Designing an antibody Fv against a Pseudomonas DUF1654 protein

An arginine on one of the target's helices reaches between the antibody's variable domains, touching both the heavy and the light chain. The target is a DUF1654 domain-containing protein from Pseudomonas, possibly just one domain of it. All structures and outcomes here come from computation, with none measured in the laboratory.

Target sequence: MRTSPSFSTTPPHTYERIGHRLRDLVSAPKAQRLQCVTVRRLKEEDPADWRRVINEIAGTAGVKVEDLGNEAYRIAWSDYCDY

Starting Fv: VH: QVQLPESGPRLVKPSETLSLTCSVSGESVGSSRVLWTWIRQHPGKGLEWIGNIIYNGRTYYSPSLKTRLTISIDTSKNQFYLRLNSATAADTAVYYCARFRVPDYEALDDDEDPNVWGQGTTVTVSS VL: DIVMTQSPLSLPVTPGEPASISCRSSQSVLDSNGNNDLDWYLQKPGQSPQLLIYLASKRYSGVPDRFSGSGSGTYFTLKISRVEAEDVGVYYCMQDLHSPPTFGQGTKVEIK

Structure prediction before any mutation:
Amino acid sequence: MRTSPSFSTTPPHTYERIGHRLRDLVSAPKAQRLQCVTVRRLKEEDPADWRRVINEIAGTAGVKVEDLGNEAYRIAWSDYCDY
Amino acid sequence: QVQLPESGPRLVKPSETLSLTCSVSGESVGSSRVLWTWIRQHPGKGLEWIGNIIYNGRTYYSPSLKTRLTISIDTSKNQFYLRLNSATAADTAVYYCARFRVPDYEALDDDEDPNVWGQGTTVTVSS
Amino acid sequence: DIVMTQSPLSLPVTPGEPASISCRSSQSVLDSNGNNDLDWYLQKPGQSPQLLIYLASKRYSGVPDRFSGSGSGTYFTLKISRVEAEDVGVYYCMQDLHSPPTFGQGTKVEIK
Repeated sequence: MRTSPSFSTTPPHTYERIGHRLRDLVSAPKAQRLQCVTVRRLKEEDPADWRRVINEIAGTAGVKVEDLGNEAYRIAWSDYCDY
Repeated sequence: QVQLPESGPRLVKPSETLSLTCSVSGESVGSSRVLWTWIRQHPGKGLEWIGNIIYNGRTYYSPSLKTRLTISIDTSKNQFYLRLNSATAADTAVYYCARFRVPDYEALDDDEDPNVWGQGTTVTVSS
Repeated sequence: DIVMTQSPLSLPVTPGEPASISCRSSQSVLDSNGNNDLDWYLQKPGQSPQLLIYLASKRYSGVPDRFSGSGSGTYFTLKISRVEAEDVGVYYCMQDLHSPPTFGQGTKVEIK
């Protein structure tokens, strides 16, 4: 048994779960056709992990992230994906 | 108010190219968050999505039509176009162009129409 | 392609009676946000299709409250609580979660 169990109300690996969920939303066919998607933190997702994932996306080349308020963001890649 | 009249030949011979124009007024085809879309309605069968184009020229096509299909956009004329090569009788339909605007949130704005369809143009593929 | 199956295909009604139309998708249309990407359209005689319901259950602005949508995943229902003469036409469900977007075959609602 590990010696220091956590009683966090947030499930383990929330950071990875948020990343997976946002990857699913970005890769959805409608989002790919439009080159943008709007995302919002779900109630069960840890706010610190949410901010961490959003910050990592905002630091990605070719991606814009706009803060819409109330923990919602528009993720767009159309302005950097012109061919 | 946005309007999208379709135009083009109403009769197309088999093996020839079906070509249509959507003339947009009331909004620029350069608008973001809009899927400039072609949809057709077959006699007695219903609606089929054909493809779309966005402001920067990026296209997405129905897999069943992709090998014969070209959609293009001309921002200077505020138009977008449909070309469907090697027409057959199965391509006989009413063709609609449409403006599908995707909102930033789940709720649609009262002041925005989420889609606007043209009135449709009938294209018959026949000898 | 995702197959959208509507039932019934023809629905004769008497004005003032309720109507119900079902739409079944061959795969779930529930997205990672928990939204069902399922729309309902009405095409009145001689007109282009118009949006009634989006995200399975949300009524578009200006659509009378006698129209309601419900369901999740693979099975959806459009209900008209009291059919009016202006409600005649062909009703289509559409999914846009999976590529390509696909429509149901349509349900023709007409006065009997």

Antibody residues carry the prefix H: or L: and are numbered sequentially along each chain; unprefixed residues belong to the target. The arginine is Arg33. The site also includes helical Arg21, Leu25, Pro29, Lys30 and Leu34, a loop bearing Gln35, and strands bearing Thr38, Arg40 and Arg74. Each trial modifies the best design so far, the incumbent, and is compared with it.

The first trial is H:Arg33Asn/L:Asp37Gly. H:Arg33, in CDR-H1, lies near the like-charged Arg74, while L:Asp37, in CDR-L1, forms a salt bridge with Lys30. The pair comes out behind in the prediction. No reliable binding arrangement emerges. Losing the salt bridge may cost more than relieving the repulsion gains, but the two effects cannot be separated.

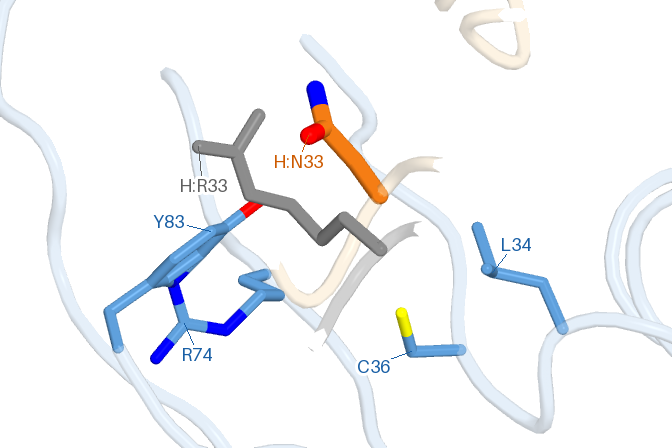
H:Arg33Asn near Leu34, Cys36 and Arg74, with the old side chain gray, the new one orange and target residues blue. Dashes in these pictures mark polar contacts in a single prediction; the text goes by what most predictions agree on, which may be fewer bonds.

H:Arg33Gly/H:Tyr55Phe changes the same arginine along with a CDR-H2 tyrosine that hydrogen-bonds to Ser78. By the score, it is level with the incumbent. The glycine only grazes Leu34 and Cys36, the phenylalanine rests against Ser78, and L:Ser99 trades its contact with Pro29 for a hydrogen bond to Arg33. Either both old side chains are dispensable or their removals offset each other.

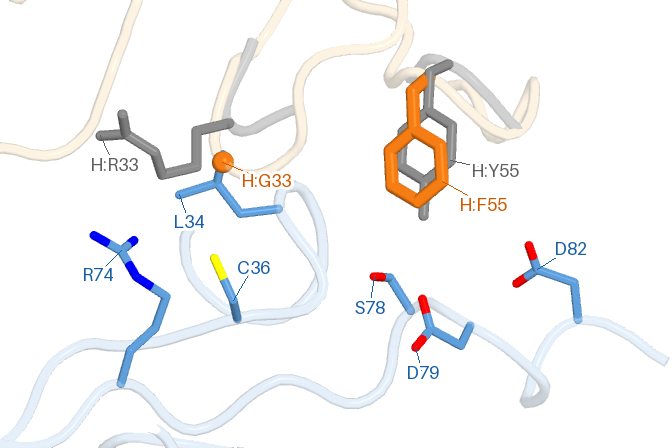
H:Arg33Gly/H:Tyr55Phe with Leu34, Cys36, Arg74 and Ser78.

H:Tyr105Phe removes the hydroxyl from a CDR-H3 residue that just brushes Arg40. Predicted binding is essentially unchanged. The new ring lies against Thr38 and Arg40, so neither the hydroxyl nor this extra contact seems to count for much.

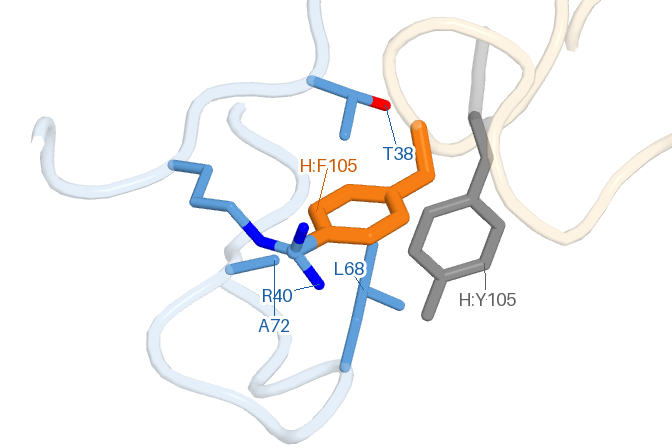
H:Tyr105Phe near Thr38, Arg40 and Leu68.

L:Pro101Asn replaces a CDR-L3 proline that presses against Arg33. The variant is expected to be a much weaker binder. Its position on the target is uncertain. Proline both restrains a loop and offers a nonpolar surface, and asparagine probably fills neither role.

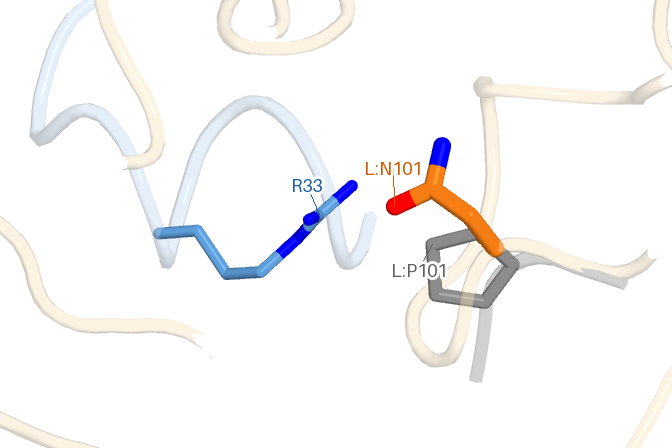
L:Pro101Asn beside Arg33, with the variant laid onto the earlier design's pose.

In CDR-L1, L:Asn33Tyr alters a residue that hydrogen-bonds to Arg21 and touches Leu25. This design is inferior by the score. The model cannot place it with confidence; perhaps the ring is too large for the space beside the helix.

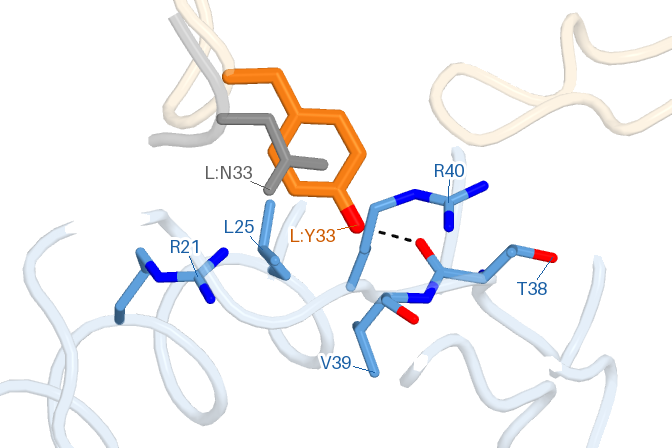
L:Asn33Tyr among Arg21, Leu25, Thr38 and Arg40.

H:Tyr60Arg replaces a CDR-H2 tyrosine that lies against Gln32 and Arg33 and hydrogen-bonds to the Gln32 backbone. The prediction puts it behind the incumbent. No dependable complex is obtained. A plausible reason is that Arg33 loses an aromatic neighbor and acquires a positive one.

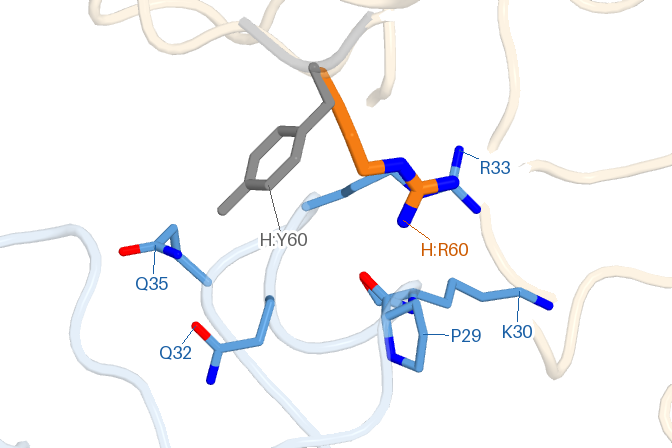
H:Tyr60Arg near Lys30, Gln32 and Arg33, with the variant superimposed on the earlier design's pose.

L:Asn33Ser returns to the asparagine that contacts Arg21 and Leu25. It ties with the incumbent by the score. Serine keeps the hydrogen bond to Arg21, but both it and L:Ser32 lose touch with Leu25, while H:Glu106 picks up contacts along Thr38, Val39 and Arg40. Taken with the tyrosine result, this suggests that a small polar side chain suffices.

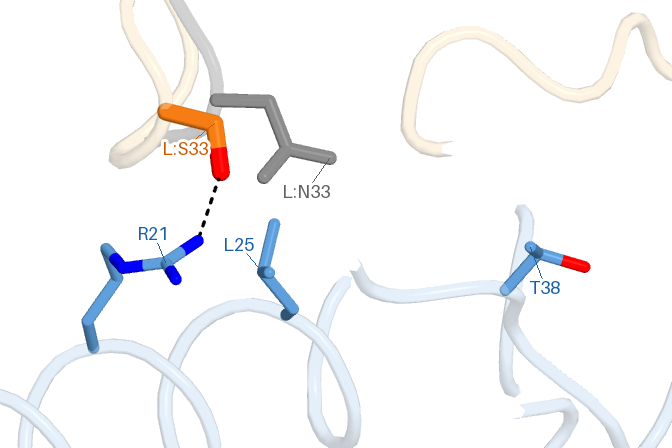
L:Asn33Ser with Arg21, Leu25 and Thr38.

L:Asp37Glu lengthens the salt-bridge partner of Lys30 by one methylene. The variant is expected to bind about as well as the incumbent. The bridge survives, presumably because the flexible lysine can meet a carboxylate at either length.

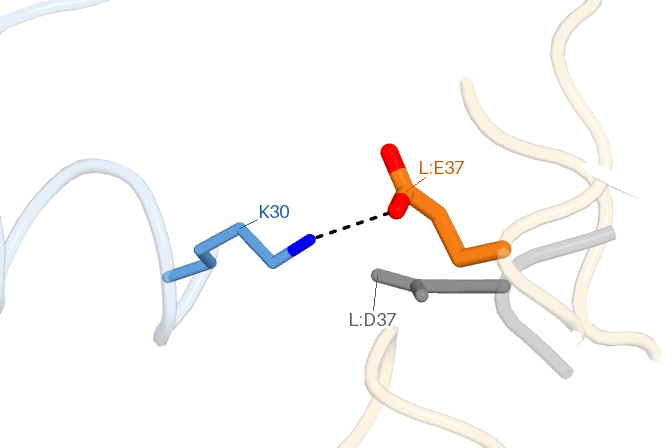
L:Asp37Glu beside Lys30.

H:Asn52Tyr changes a CDR-H2 residue that hydrogen-bonds to Arg33. A weaker binder is expected. The predicted arrangement becomes unreliable. With several antibody side chains already gathered around Arg33, a ring may not fit where the compact amide does.

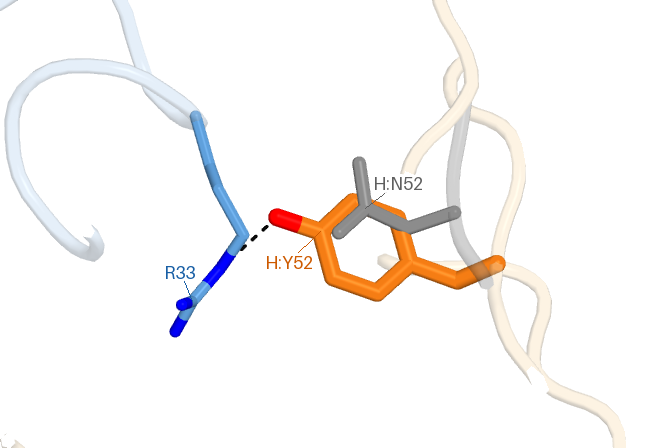
H:Asn52Tyr beside Arg33.

Nearby, H:Ile54Leu moves the branch point of a side chain resting on Gln35. The prediction hardly distinguishes it from the incumbent. Leucine leans on Leu34 instead, and H:Glu106 gains contact with Thr38. Either aliphatic shape appears acceptable.

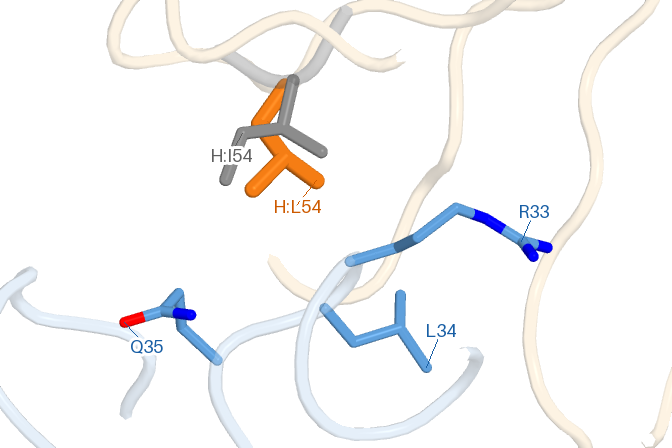
H:Ile54Leu near Arg33, Leu34 and Gln35.

H:Asn52Arg/L:Ser99Tyr replaces the asparagine bonded to Arg33 and a CDR-L3 serine that touches Pro29. The combination falls far behind in the prediction. It has no trustworthy placement. Putting a long, positive side chain against Arg33 is the likelier problem, consistent with the earlier setback from enlarging H:Asn52, though this trial cannot assign the blame.

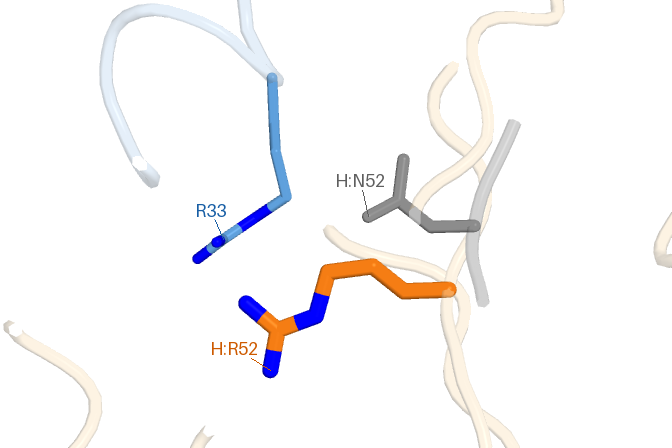
H:Asn52Arg beside Arg33.

In H:Leu35Trp/H:Tyr60Ser, the CDR-H1 leucine starts out against Arg33 and Leu34, and the tyrosine against Gln32 and Arg33. The result is inferior by the score. How it would sit on the target is unresolved. Tryptophan may crowd the helix, serine may leave Arg33 poorly supported, or both.

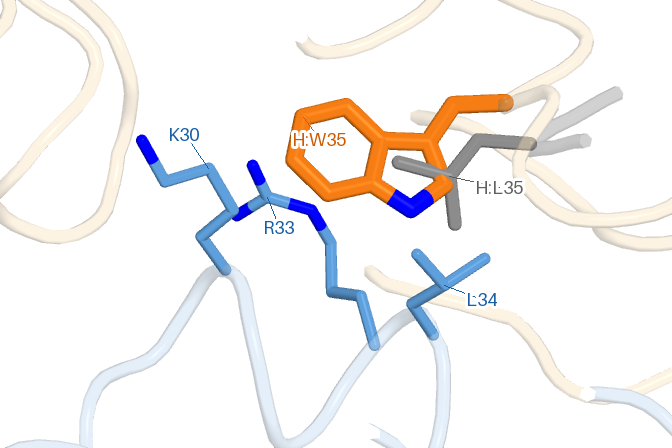
H:Leu35Trp near Lys30, Arg33 and Leu34.

L:Leu97Phe enlarges a CDR-L3 residue that makes only glancing contact with Pro29. It comes out ahead in the prediction and becomes the incumbent. Phenylalanine itself merely skims Pro29 and Lys30. L:Ser99 leaves Pro29 to hydrogen-bond with Arg33, and H:Tyr60 loses its hold on Gln32. These contacts do not explain the gain; an effect on loop shape is possible.

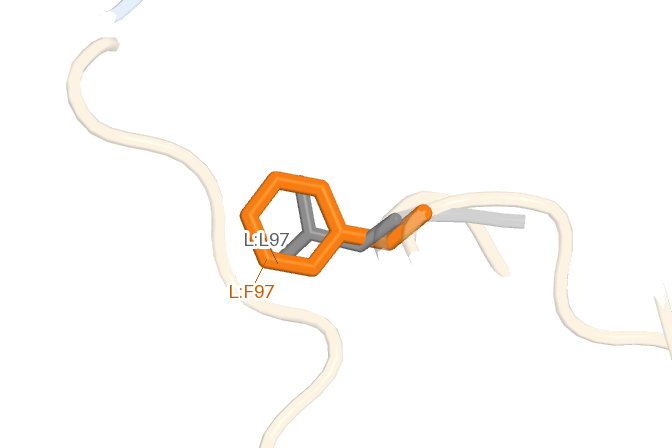
L:Leu97Phe, with no target residue close enough to be drawn.

H:Asn56Leu replaces a CDR-H2 residue that hydrogen-bonds to Gln35 in the new incumbent. The variant is expected to be a weaker binder. Leucine settles against Tyr80, H:Tyr60 recovers its Gln32 contacts, and H:Glu106 touches Thr38. These additions may fail to compensate for the lost hydrogen bond.

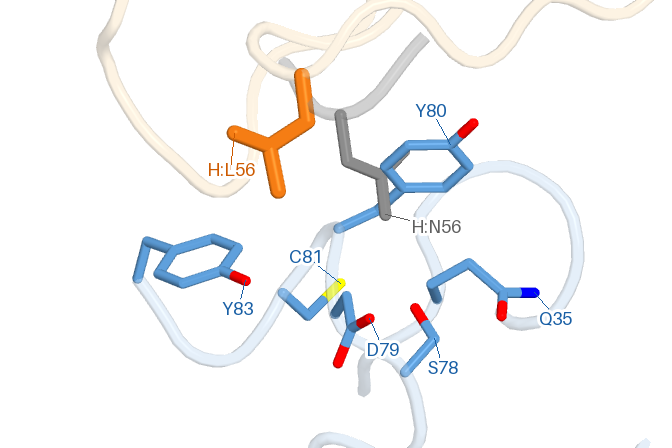
H:Asn56Leu near Gln35, Asp79 and Tyr80.

H:Arg33Glu/L:Ser99Tyr changes the arginine pressed against Arg74 and the serine now hydrogen-bonded to Arg33. This pair is superior by the score and is carried forward with L:Phe97. Glutamate forms a salt bridge with Arg74 and touches Cys36, though it also approaches the like-charged Glu66. Tyrosine covers Pro29 and Arg33, while H:Ile54 loses contact with Leu34 and H:Arg58 with Gln35. Turning repulsion into attraction and broadening the helix contact could both contribute. Since tyrosine is accommodated here, suspicion for the earlier setback falls more heavily on H:Asn52Arg.

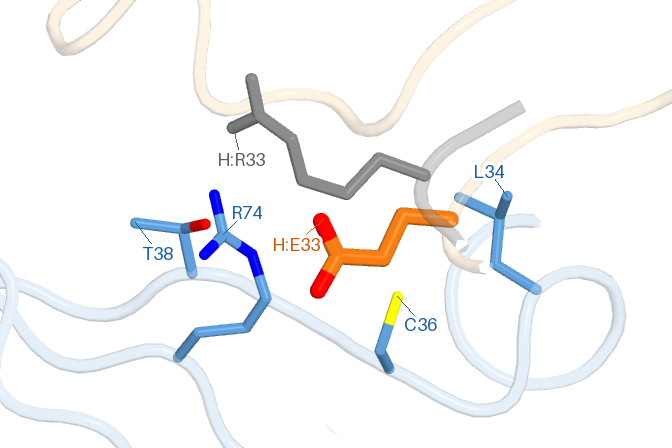
H:Arg33Glu with Leu34, Cys36, Thr38 and Arg74.

H:Asn56Ile revisits the asparagine bonded to Gln35. It draws level with the incumbent in the prediction and is not adopted. Like leucine, isoleucine contacts Tyr80, but this time H:Arg58 supplies a hydrogen bond to Gln35. That replacement may explain the difference, although the surrounding design has also changed. The asparagine itself does not appear essential.

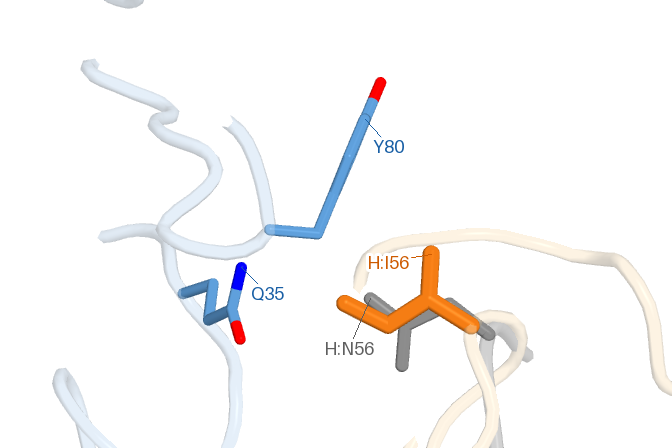
H:Asn56Ile between Gln35 and Tyr80.

L:Ser32Ala removes the hydroxyl from a CDR-L1 residue that touches Arg21 and Leu25 and hydrogen-bonds to Arg21 through its backbone. The variant is expected to be a stronger binder and takes over as incumbent. Alanine retains the backbone bond and the Leu25 contact, and H:Arg58 gains a hydrogen bond to Gln35. A methyl group probably suits the nonpolar leucine better than a hydroxyl does.

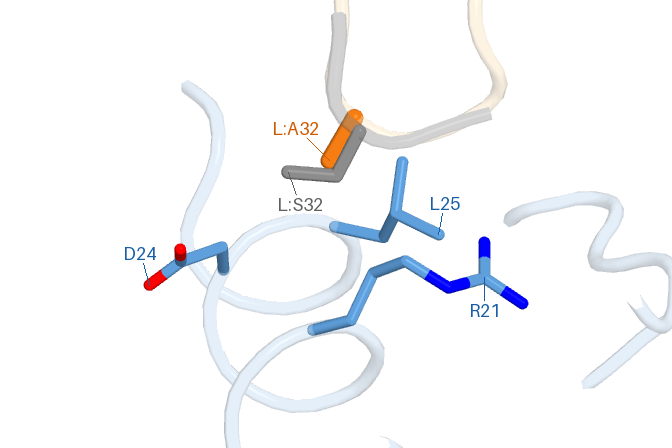
L:Ser32Ala near Arg21, Asp24 and Leu25.

H:Glu33Gln/L:Tyr99Ser neutralizes the salt-bridge partner of Arg74 and removes the ring lying over Pro29 and Arg33. The design is far inferior by the score. Glutamine still hydrogen-bonds to Arg74, serine bonds to Arg33, and L:Asp96 gains a salt bridge with Lys30. H:Ile54 regains Leu34, but L:Ala32 loses its backbone bond to Arg21 and H:Arg58 keeps only packing contact with Gln35. Neutral hydrogen bonds seem a poor exchange for the charge and the ring together, though their separate contributions remain unknown.

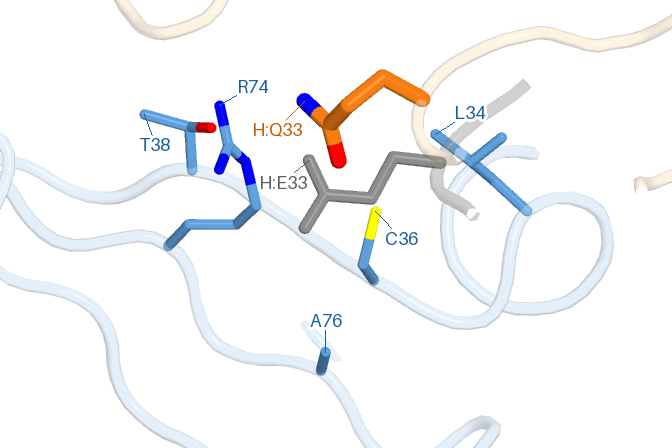
H:Glu33Gln with Leu34, Cys36, Thr38 and Arg74.

The best design overall is therefore H:Arg33Glu/L:Ser32Ala/L:Leu97Phe/L:Ser99Tyr. It comes out far ahead of the starting Fv in the prediction, and its interface is modelled with confidence.

Final Fv: VH: QVQLPESGPRLVKPSETLSLTCSVSGESVGSSEVLWTWIRQHPGKGLEWIGNIIYNGRTYYSPSLKTRLTISIDTSKNQFYLRLNSATAADTAVYYCARFRVPDYEALDDDEDPNVWGQGTTVTVSS VL: DIVMTQSPLSLPVTPGEPASISCRSSQSVLDANGNNDLDWYLQKPGQSPQLLIYLASKRYSGVPDRFSGSGSGTYFTLKISRVEAEDVGVYYCMQDFHYPPTFGQGTKVEIK

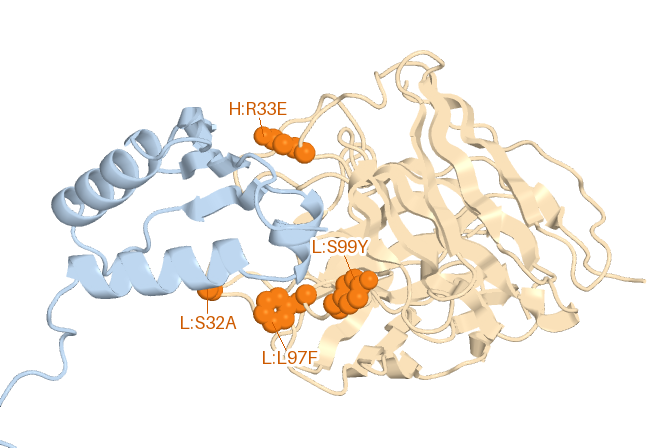
The final complex, with the target pale blue, the antibody pale orange and side chains that differ from the start shown as orange spheres.

The predictions favor a binder that encloses the target's Arg33 closely. H:Leu35, H:Tyr60, L:Tyr99 and L:Pro101 provide nonpolar and aromatic surfaces, H:Asn52 a compact hydrogen-bonding partner, and L:Asp96 a countercharge. Around this center, the modelled interface meets positive residues with acids: H:Glu33 at Arg74, aspartate or glutamate at L:37 for Lys30, and H:Glu106 at Arg40. The support for H:Glu33 and L:Tyr99 applies to them as a pair, and the roles of L:Asp96 and H:Glu106 rest on modelled contacts alone.

Beside Arg21 and Leu25, the predictions favor small residues, with alanine at L:32 and asparagine or serine at L:33. They also prefer phenylalanine to leucine at L:97, for unclear reasons, and suggest keeping a hydrogen-bond partner for Gln35 at H:56 or H:58. H:54 and H:105 tolerate conservative substitutions. What they argue against is positive charge near Arg33, bulk at H:52 or L:33, and giving up the proline at L:101 or the ring at H:60.